Mutating a minibinder against BolA

A histidine on a strand of the target, the gammaproteobacterial cell division protein BolA, meets both a helix and a strand of this 91-residue minibinder. Binding has not been measured, and every structure and outcome here is a computed prediction.

Target sequence: MDTNQVKQLLEADLPDCSFEVKSEHVAGDGGHYEIHAVGECFGELSRVKAQQLVMRCIAKQIASNEIHAVHIRTYTQQQWNSYQGNQS

Starting binder: SERKLRKLKKILKNLKKLYKEAKEAGLSKIYINLVLAAMSFAKSEIKEEEQNPEDEEDVSFIVNFNVRGKITTVEITEKGTEAFKKALSKL

Structure prediction before any mutation:
């Protein structure tokens, strides 16, 4: 899947969150993604529950092997704003 | 923090060792590619920490991957890669 397809799945399931999706090519293989998920709900969730919330959006694609592996980083909007400030 | 960055670099070192061991043992391409993916994710965590330093006592990251049609979630810490290796052995 391309990164836009992955992003669309995430946004459809969690429309109140924002996402950045990066494709990682490992030894020429696709299907590996890093996902940055931004939403206020992540500030109140444990790391496991935050992972599960994001994983829910793409669980079917992981089970079908359209997605091989993912690394998920979650942020509150405040954490994300700090990140954006450091990049400007 | 320097502490978090040091722990993340230890995780990457342990993953590089796992990669070398997996290649020497002739393990599957799927196994090796997942180890390489974990190494790439660790490098991303290091870059993020260098740009946005945080103070955290517990340092880990989570990898989610497919094992026989079932989603497997593994936490990787500076203590080693044994949980990851155990999950990978089920491939």
């Amino acid at each position: 899947m391309d990164t836009n397809q992955v992003k669309q799945l995430l946004e459809a399931d969690l429309p109140d969150c924002s996402f950045e999706v990066k494709s990682e090519h490992v030894a020429g293989d696709g299907g590996h993604y890093e996902i940055h998920a931004v939403g206020e709900c992540f500030g109140e969730l444990s790391r496991v529950k935050a992972q599960q919330l994001v994983m829910r959006c793409i669980a079917k694609q992981i089970a079908s092997n359209e997605i091989h592996a993912v690394h998920i980083r979650t942020y509150t909007q405040q954490q994300w704003n700090s990140y954006q400030g450091n990049q400007s | 923090s320097e502490r978090k960055l040091r722990k993340l670099k230890k995780i990457l070192k342990n993953l590089k060792k796992l990669y070398k061991e997996a290649k020497e043992a002739g393990l599957s391409k799927i196994y090796i590619n997942l180890v390489l993916a974990a190494m790439s994710f660790a490098k991303s965590e290091i870059k993020e920490e260098e740009q946005n330093p945080e103070d955290e006592e517990d340092v880990s990251f989570i990898v989610n991957f497919n094992v026989r049609g079932k989603i497997t979630t593994v936490e990787i810490t500076e203590k080693g890669t044994e949980a990851f290796k155990k999950a990978l052995s089920k491939l």

That histidine is H71. The binder's second helix lies across it and nearby target residues E24, H32, Y33, E34 and R73. The binder's first strand pairs with the target backbone at H68 and V70 and reaches the helical target residues Q51 and M55. Each round starts from the baseline, the best design so far.

Round 1. The binder changes E to A at position 45 and I to Q at position 62. Helix residue E45 hydrogen-bonds to target H71 and forms a salt bridge with R73, while strand residue I62 rests against target Q51. The prediction is essentially unchanged, and neither mutation is kept. A45 only grazes target R73 and Q62 still meets target Q51, suggesting that the glutamate's bonds are dispensable here.

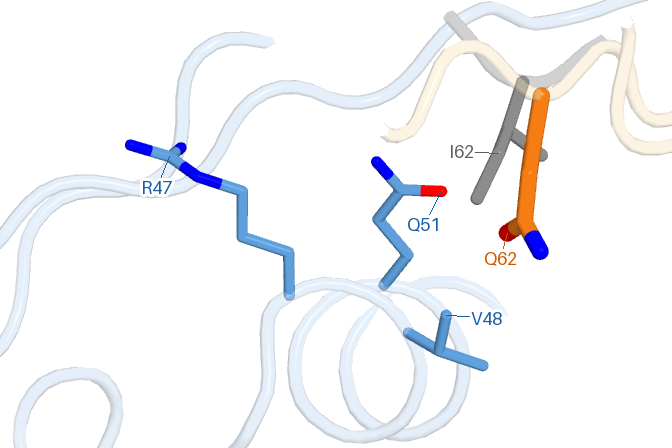
I to Q at position 62 near target R47, V48 and Q51, with the old side chain gray, the new one orange and target residues blue. Dashes in these pictures mark polar contacts in a single prediction; only those that persist from model to model count as bonds in the text.

Round 2. The mutation is E to I at position 75, a second-strand site with no lasting target contact. The design comes out level with the baseline, which stays. The isoleucine makes no lasting contact either, which probably explains the indifference, although binder E48 loses its salt bridge to target R73.

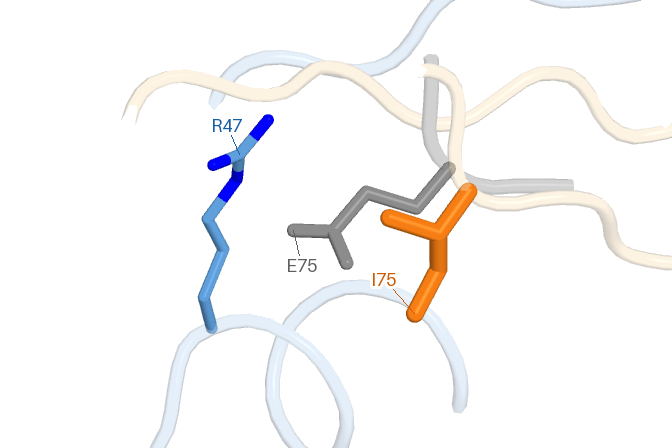
E to I at position 75, with target R47.

Round 3. F to Y at position 41 accompanies V to I at position 63. Helix residue F41 sits against target Y33, A69, V70 and H71, and strand residue V63 brushes target V70. The modelled interface improves, and both mutations enter the baseline. Y41 hydrogen-bonds to the backbone of target Y33 and A69, I63 remains marginal, and binder I62 gains a backbone bond to target H71. The new hydroxyl plausibly helps by satisfying polar groups beside the ring, though the mutations are not tested separately.

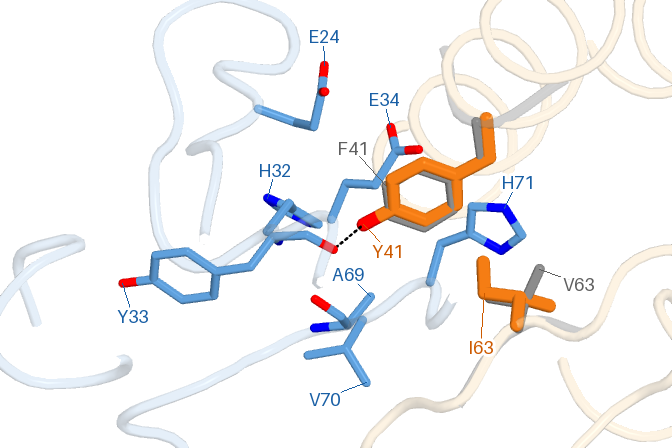
F to Y at position 41 and V to I at position 63, with target Y33, A69, V70 and H71.

Round 4. Y to D at position 41 is paired with N to K at position 66. Y41 links target Y33 and A69, while strand residue N66 bonds to the backbone of target I62 and H68. By the model, this design is far less likely to bind, and it is dropped. No reliable arrangement of the complex emerges, so there are no contacts to interpret.

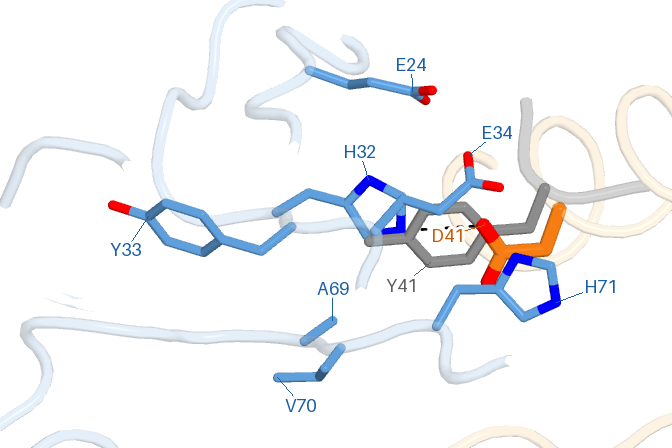
Y to D at position 41, with target Y33, A69 and H71.

Round 5. E to K at position 45 reverses the charge that faces target H71 and R73. The modelled interaction gets weaker, so the glutamate stays. K45 puts a positive charge beside target R73, and binder Y41 loses its hold on target Y33. Since alanine is tolerated in round 1, repulsion is a likelier cause than the missing salt bridge.

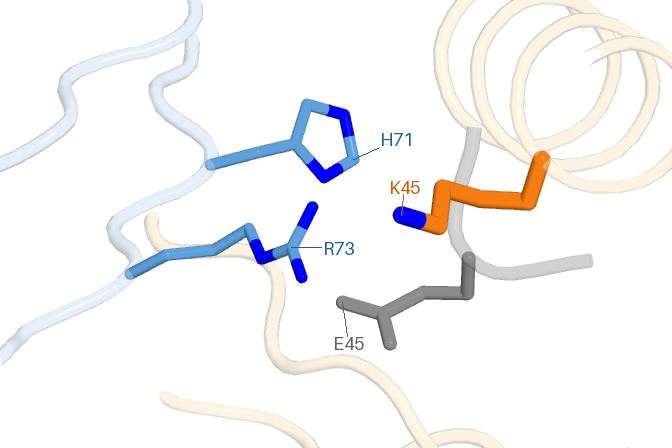
E to K at position 45, with target H71 and R73.

Round 6. The helix takes L to K at position 36 and Y to F at position 41. L36 leans on target V26, and Y41 bonds to the target backbone. The pair comes out behind in the prediction and is set aside. K36 still touches target V26, but binder N33 loses its bond to target D29. F41 packs without the backbone bonds, consistent with a useful hydroxyl, although the lysine may share the cost.

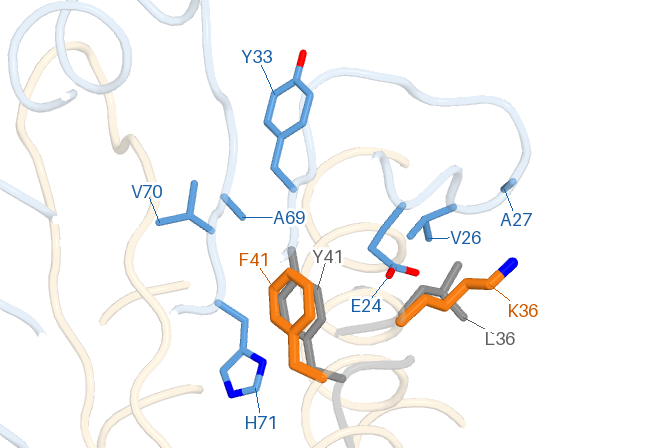
Y to F at position 41 and L to K at position 36, with target V26, Y33 and A69.

Round 7. The mutations are N to V at position 52 and N to V at position 66. Loop residue N52 hydrogen-bonds to target N86, and N66 to the backbone of target I62 and H68. The modelled interface deteriorates, leaving the baseline in place. V52 touches target Y83 and N86, and V66 touches target I62, but the hydrogen bonds vanish. Nonpolar contact seems a poor substitute at one or both sites.

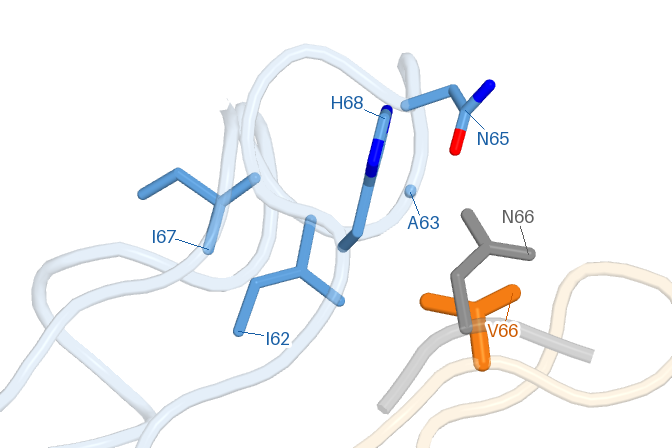
N to V at position 66, with target I62, A63 and H68.

Round 8. Y to V at position 41 comes with E to W at position 45. Both old residues contact target H71, with Y41 also reaching target Y33 and A69. The variant falls behind in the prediction and is discarded. V41 touches only target E24 and H71, while W45 lies against target E34 and R73 and bonds to E34. These additions apparently cannot replace the tyrosine's reach, though either mutation could be responsible.

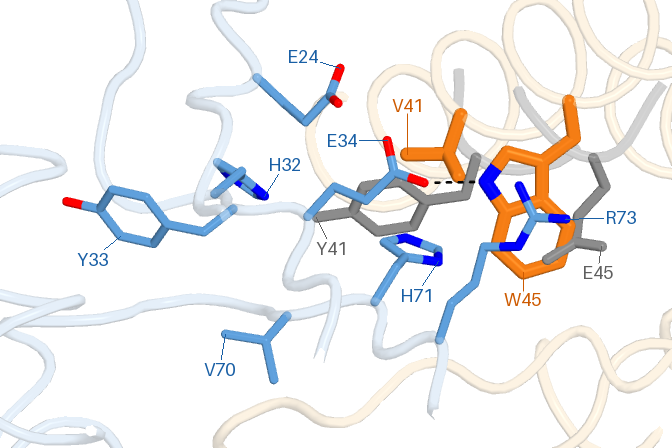
Y to V at position 41 and E to W at position 45, with target Y33, E34, H71 and R73.

Round 9. The first strand takes I to L at position 62 and N to D at position 64. Binder I62 contacts target R47, Q51 and H71, while N64 bonds to target Q51 and rests on M55 and V70. The design comes out ahead in the prediction and becomes the baseline. L62 retains only target Q51, and D64 keeps target M55 and V70. Elsewhere, binder E54 bonds to target Y83, I63 meets target A69, and N66 bonds to target A63. The mutated residues' own contacts do not explain the gain.

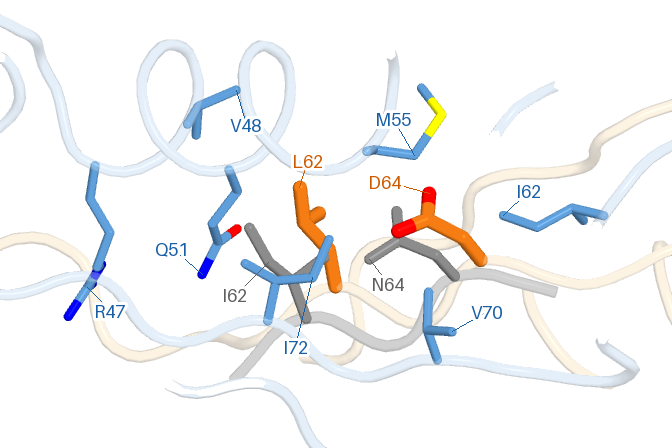
N to D at position 64 and I to L at position 62, with target Q51, M55 and V70.

Round 10. Y to L at position 41 joins E to D at position 48. Y41 spans target Y33 and A69, and helix residue E48 forms a salt bridge with target R73. The modelled interaction weakens, and neither is retained. L41 touches target E34 and H71 without backbone bonds. D48 keeps the bridge and bonds to target Y83 but approaches the acidic target E34, so lost bonds and repulsion may both contribute.

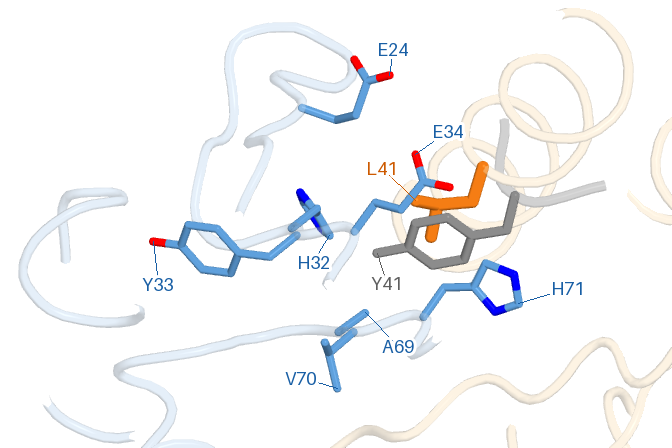
Y to L at position 41, with target Y33, E34, A69 and H71.

Round 11. The changes are D to H at position 58 and I to F at position 71. Loop residue D58 has no persistent partner, while I71, on the second strand, nestles against target M55, A59 and I62. Binding is less likely, by the model, and the baseline stands. H58 finds no partner either, and F71 loses target A59, hinting that a flat ring fits this patch less well.

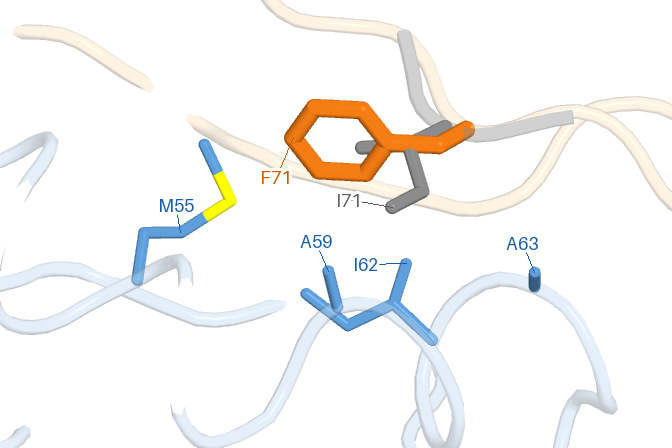
I to F at position 71, with target M55, A59 and I62.

Round 12. F to I at position 61 and I to F at position 63 swap strand residues that touch target H71 and A69, respectively. The modelled interface deteriorates sharply, and the swap is dropped. I61 only skims target R47 and H71, while F63 still meets target A69. Removing the ring from the histidine is a plausible cause, but added bulk at 63 may also matter.

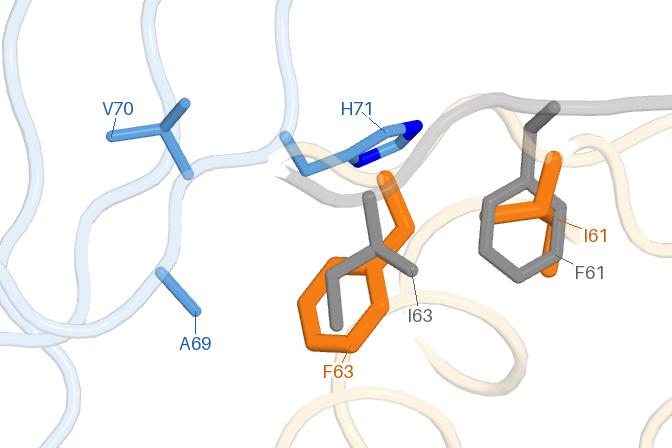
I to F at position 63 and F to I at position 61, with target A69, V70 and H71.

Round 13. Where the binder helix ends, Q to M at position 51 accompanies N to D at position 52. Binder Q51 grazes target N86, and N52 rests on target Y83. This pair comes out behind in the prediction and is not kept. M51 contacts target N86 and Q87, D52 bonds to target N86, and both binder positions 52 and 54 let go of target Y83. That loss may outweigh the gains.

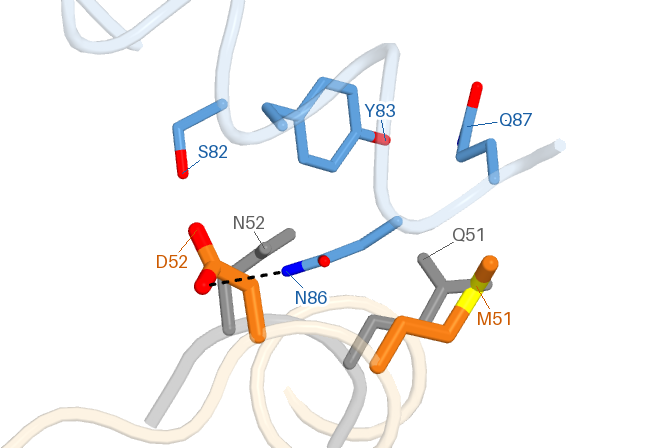
N to D at position 52 and Q to M at position 51, with target Y83, N86 and Q87.

Round 14. The helix takes A to S at position 37 and Y to H at position 41. A37 sits against target H32, and Y41 contacts target E24, Y33, A69, V70 and H71. The modelled interaction gets much weaker, so the baseline holds. S37 adds a bond to target H71, but H41 touches only that histidine. The smaller ring probably cannot reach the tyrosine's backbone partners, though the serine's share is unknown.

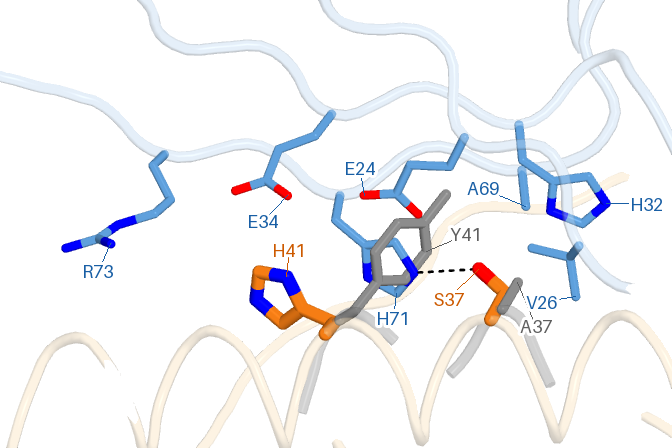
Y to H at position 41 and A to S at position 37, with target H32, A69 and H71.

Round 15. Y to D at position 41 now appears alone, replacing the ring between target Y33 and A69. The design falls far behind in the prediction, and tyrosine stays. D41 bonds to target H32 and touches H71 but loses the backbone bonds and most of the packing. As with the other small replacements, insufficient reach is a likely reason, perhaps compounded by the nearby target acids E24 and E34.

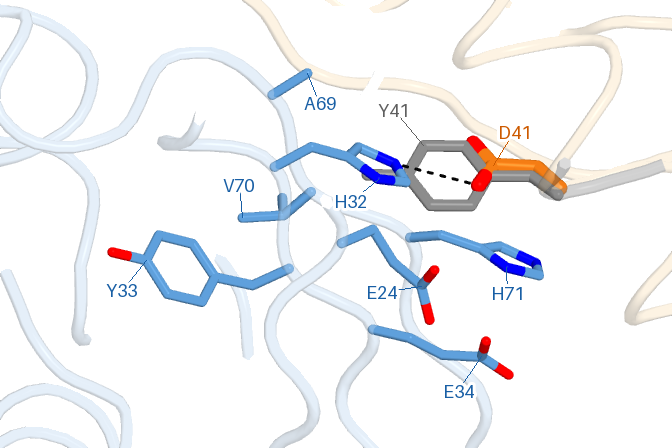
Y to D at position 41, with target E24, H32, E34 and H71.

Round 16. D to F at position 64 changes a strand residue lying against target M55 and V70. The modelled interface improves greatly, and this becomes the baseline. F64 preserves those contacts and the backbone pairing with target V70, and adds target Q51 and I72. Binder L62 now meets target V48. The ring probably fills a largely nonpolar hollow that aspartate only partly covers.

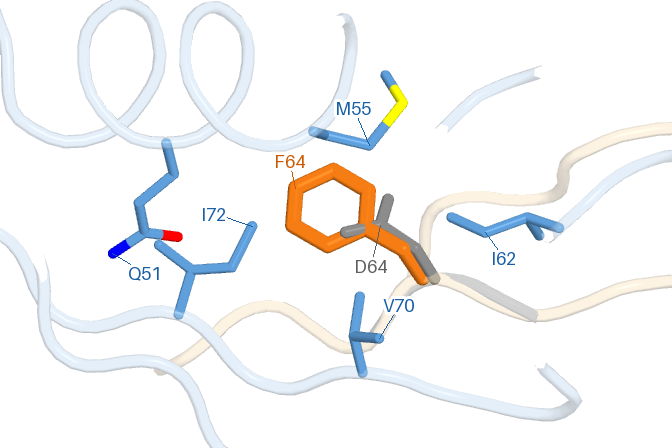
D to F at position 64, with target Q51, M55, V70 and I72.

Round 17. A to L at position 37 is combined with L to M at position 62. Their old side chains touch target H32 and V48, respectively. The model makes binding far less likely, and both are discarded. L37 spreads onto target E24 and V26, while M62 keeps target V48 but loses a backbone bond to H71. Binder Y41 loses its packing against target Y33 and its bond to A69, suggesting that bulk at 37 dislodges it, though methionine may contribute.

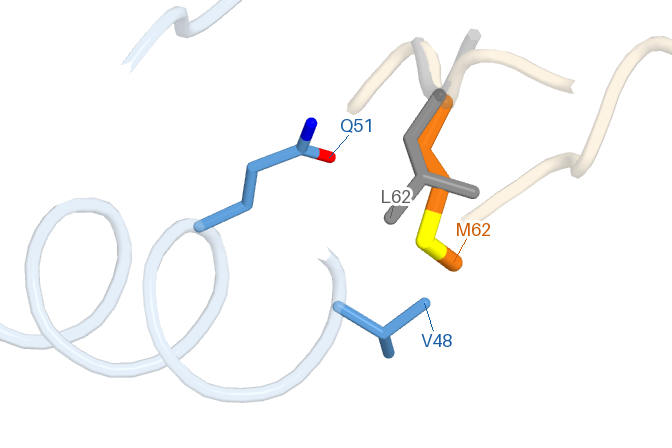
L to M at position 62, with target V48 and Q51.

Round 18. S to D at position 44 goes with F to Y at position 64. Helix residue S44 hydrogen-bonds to target E34, and F64 sits among target Q51, M55, V70 and I72. The modelled interaction gets weaker, and neither is adopted. Y64 keeps its packing and adds a bond to target Q51. D44 forms a salt bridge with target K22 but lies near the target acids E24 and E34. Repulsion seems the likelier cost, although the hydroxyl is not tested alone.

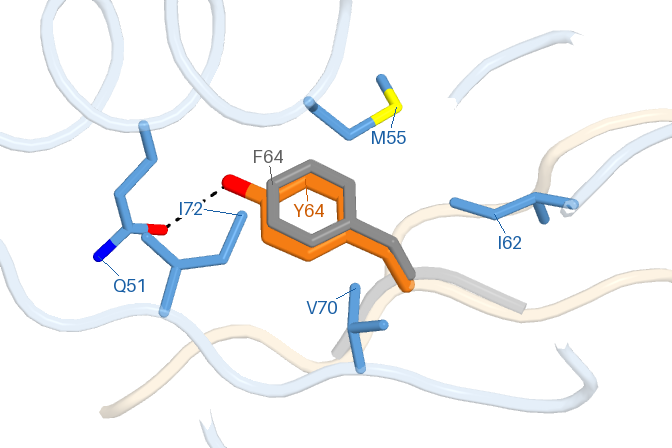
F to Y at position 64, with target Q51, M55, V70 and I72.

The best design is that of round 16, which comes out far ahead of the start in the prediction and has a confidently modelled interface. It carries F to Y at position 41, I to L at position 62, V to I at position 63 and N to F at position 64.

Final binder: SERKLRKLKKILKNLKKLYKEAKEAGLSKIYINLVLAAMSYAKSEIKEEEQNPEDEEDVSFLIFFNVRGKITTVEITEKGTEAFKKALSKL

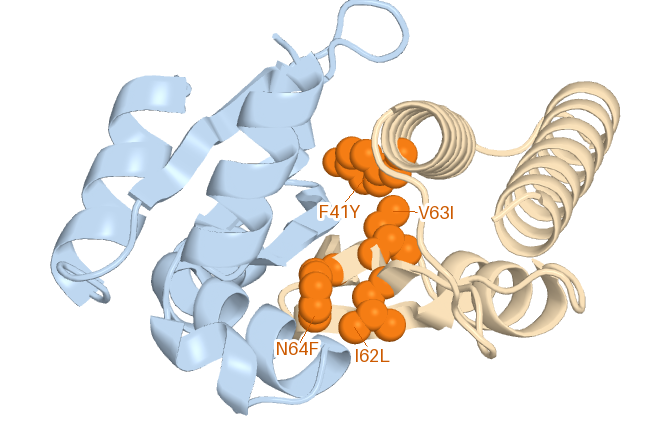
The whole final complex, with the target pale blue, the binder pale orange and side chains that differ from the start as orange spheres.

The predictions favor a binder with aromatic anchors on both helix and strand. Position 41 prefers tyrosine, which packs beside target H71 and bonds to the backbone of Y33 and A69. Every design that replaces it falls behind, though only aspartate is tested alone. Position 64 favors phenylalanine, covering target Q51, M55, V70 and I72 while its backbone pairs with the target strand.

Paired mutations give less certain support for keeping a small alanine at binder position 37, a ring at 61 against target H71, a hydrogen-bonding asparagine at 66, and isoleucine at 71 against target M55, A59 and I62. The predictions disfavor short side chains at binder position 41, a positive charge at 45 beside target R73 and, more tentatively, acids brought close to target E24 and E34.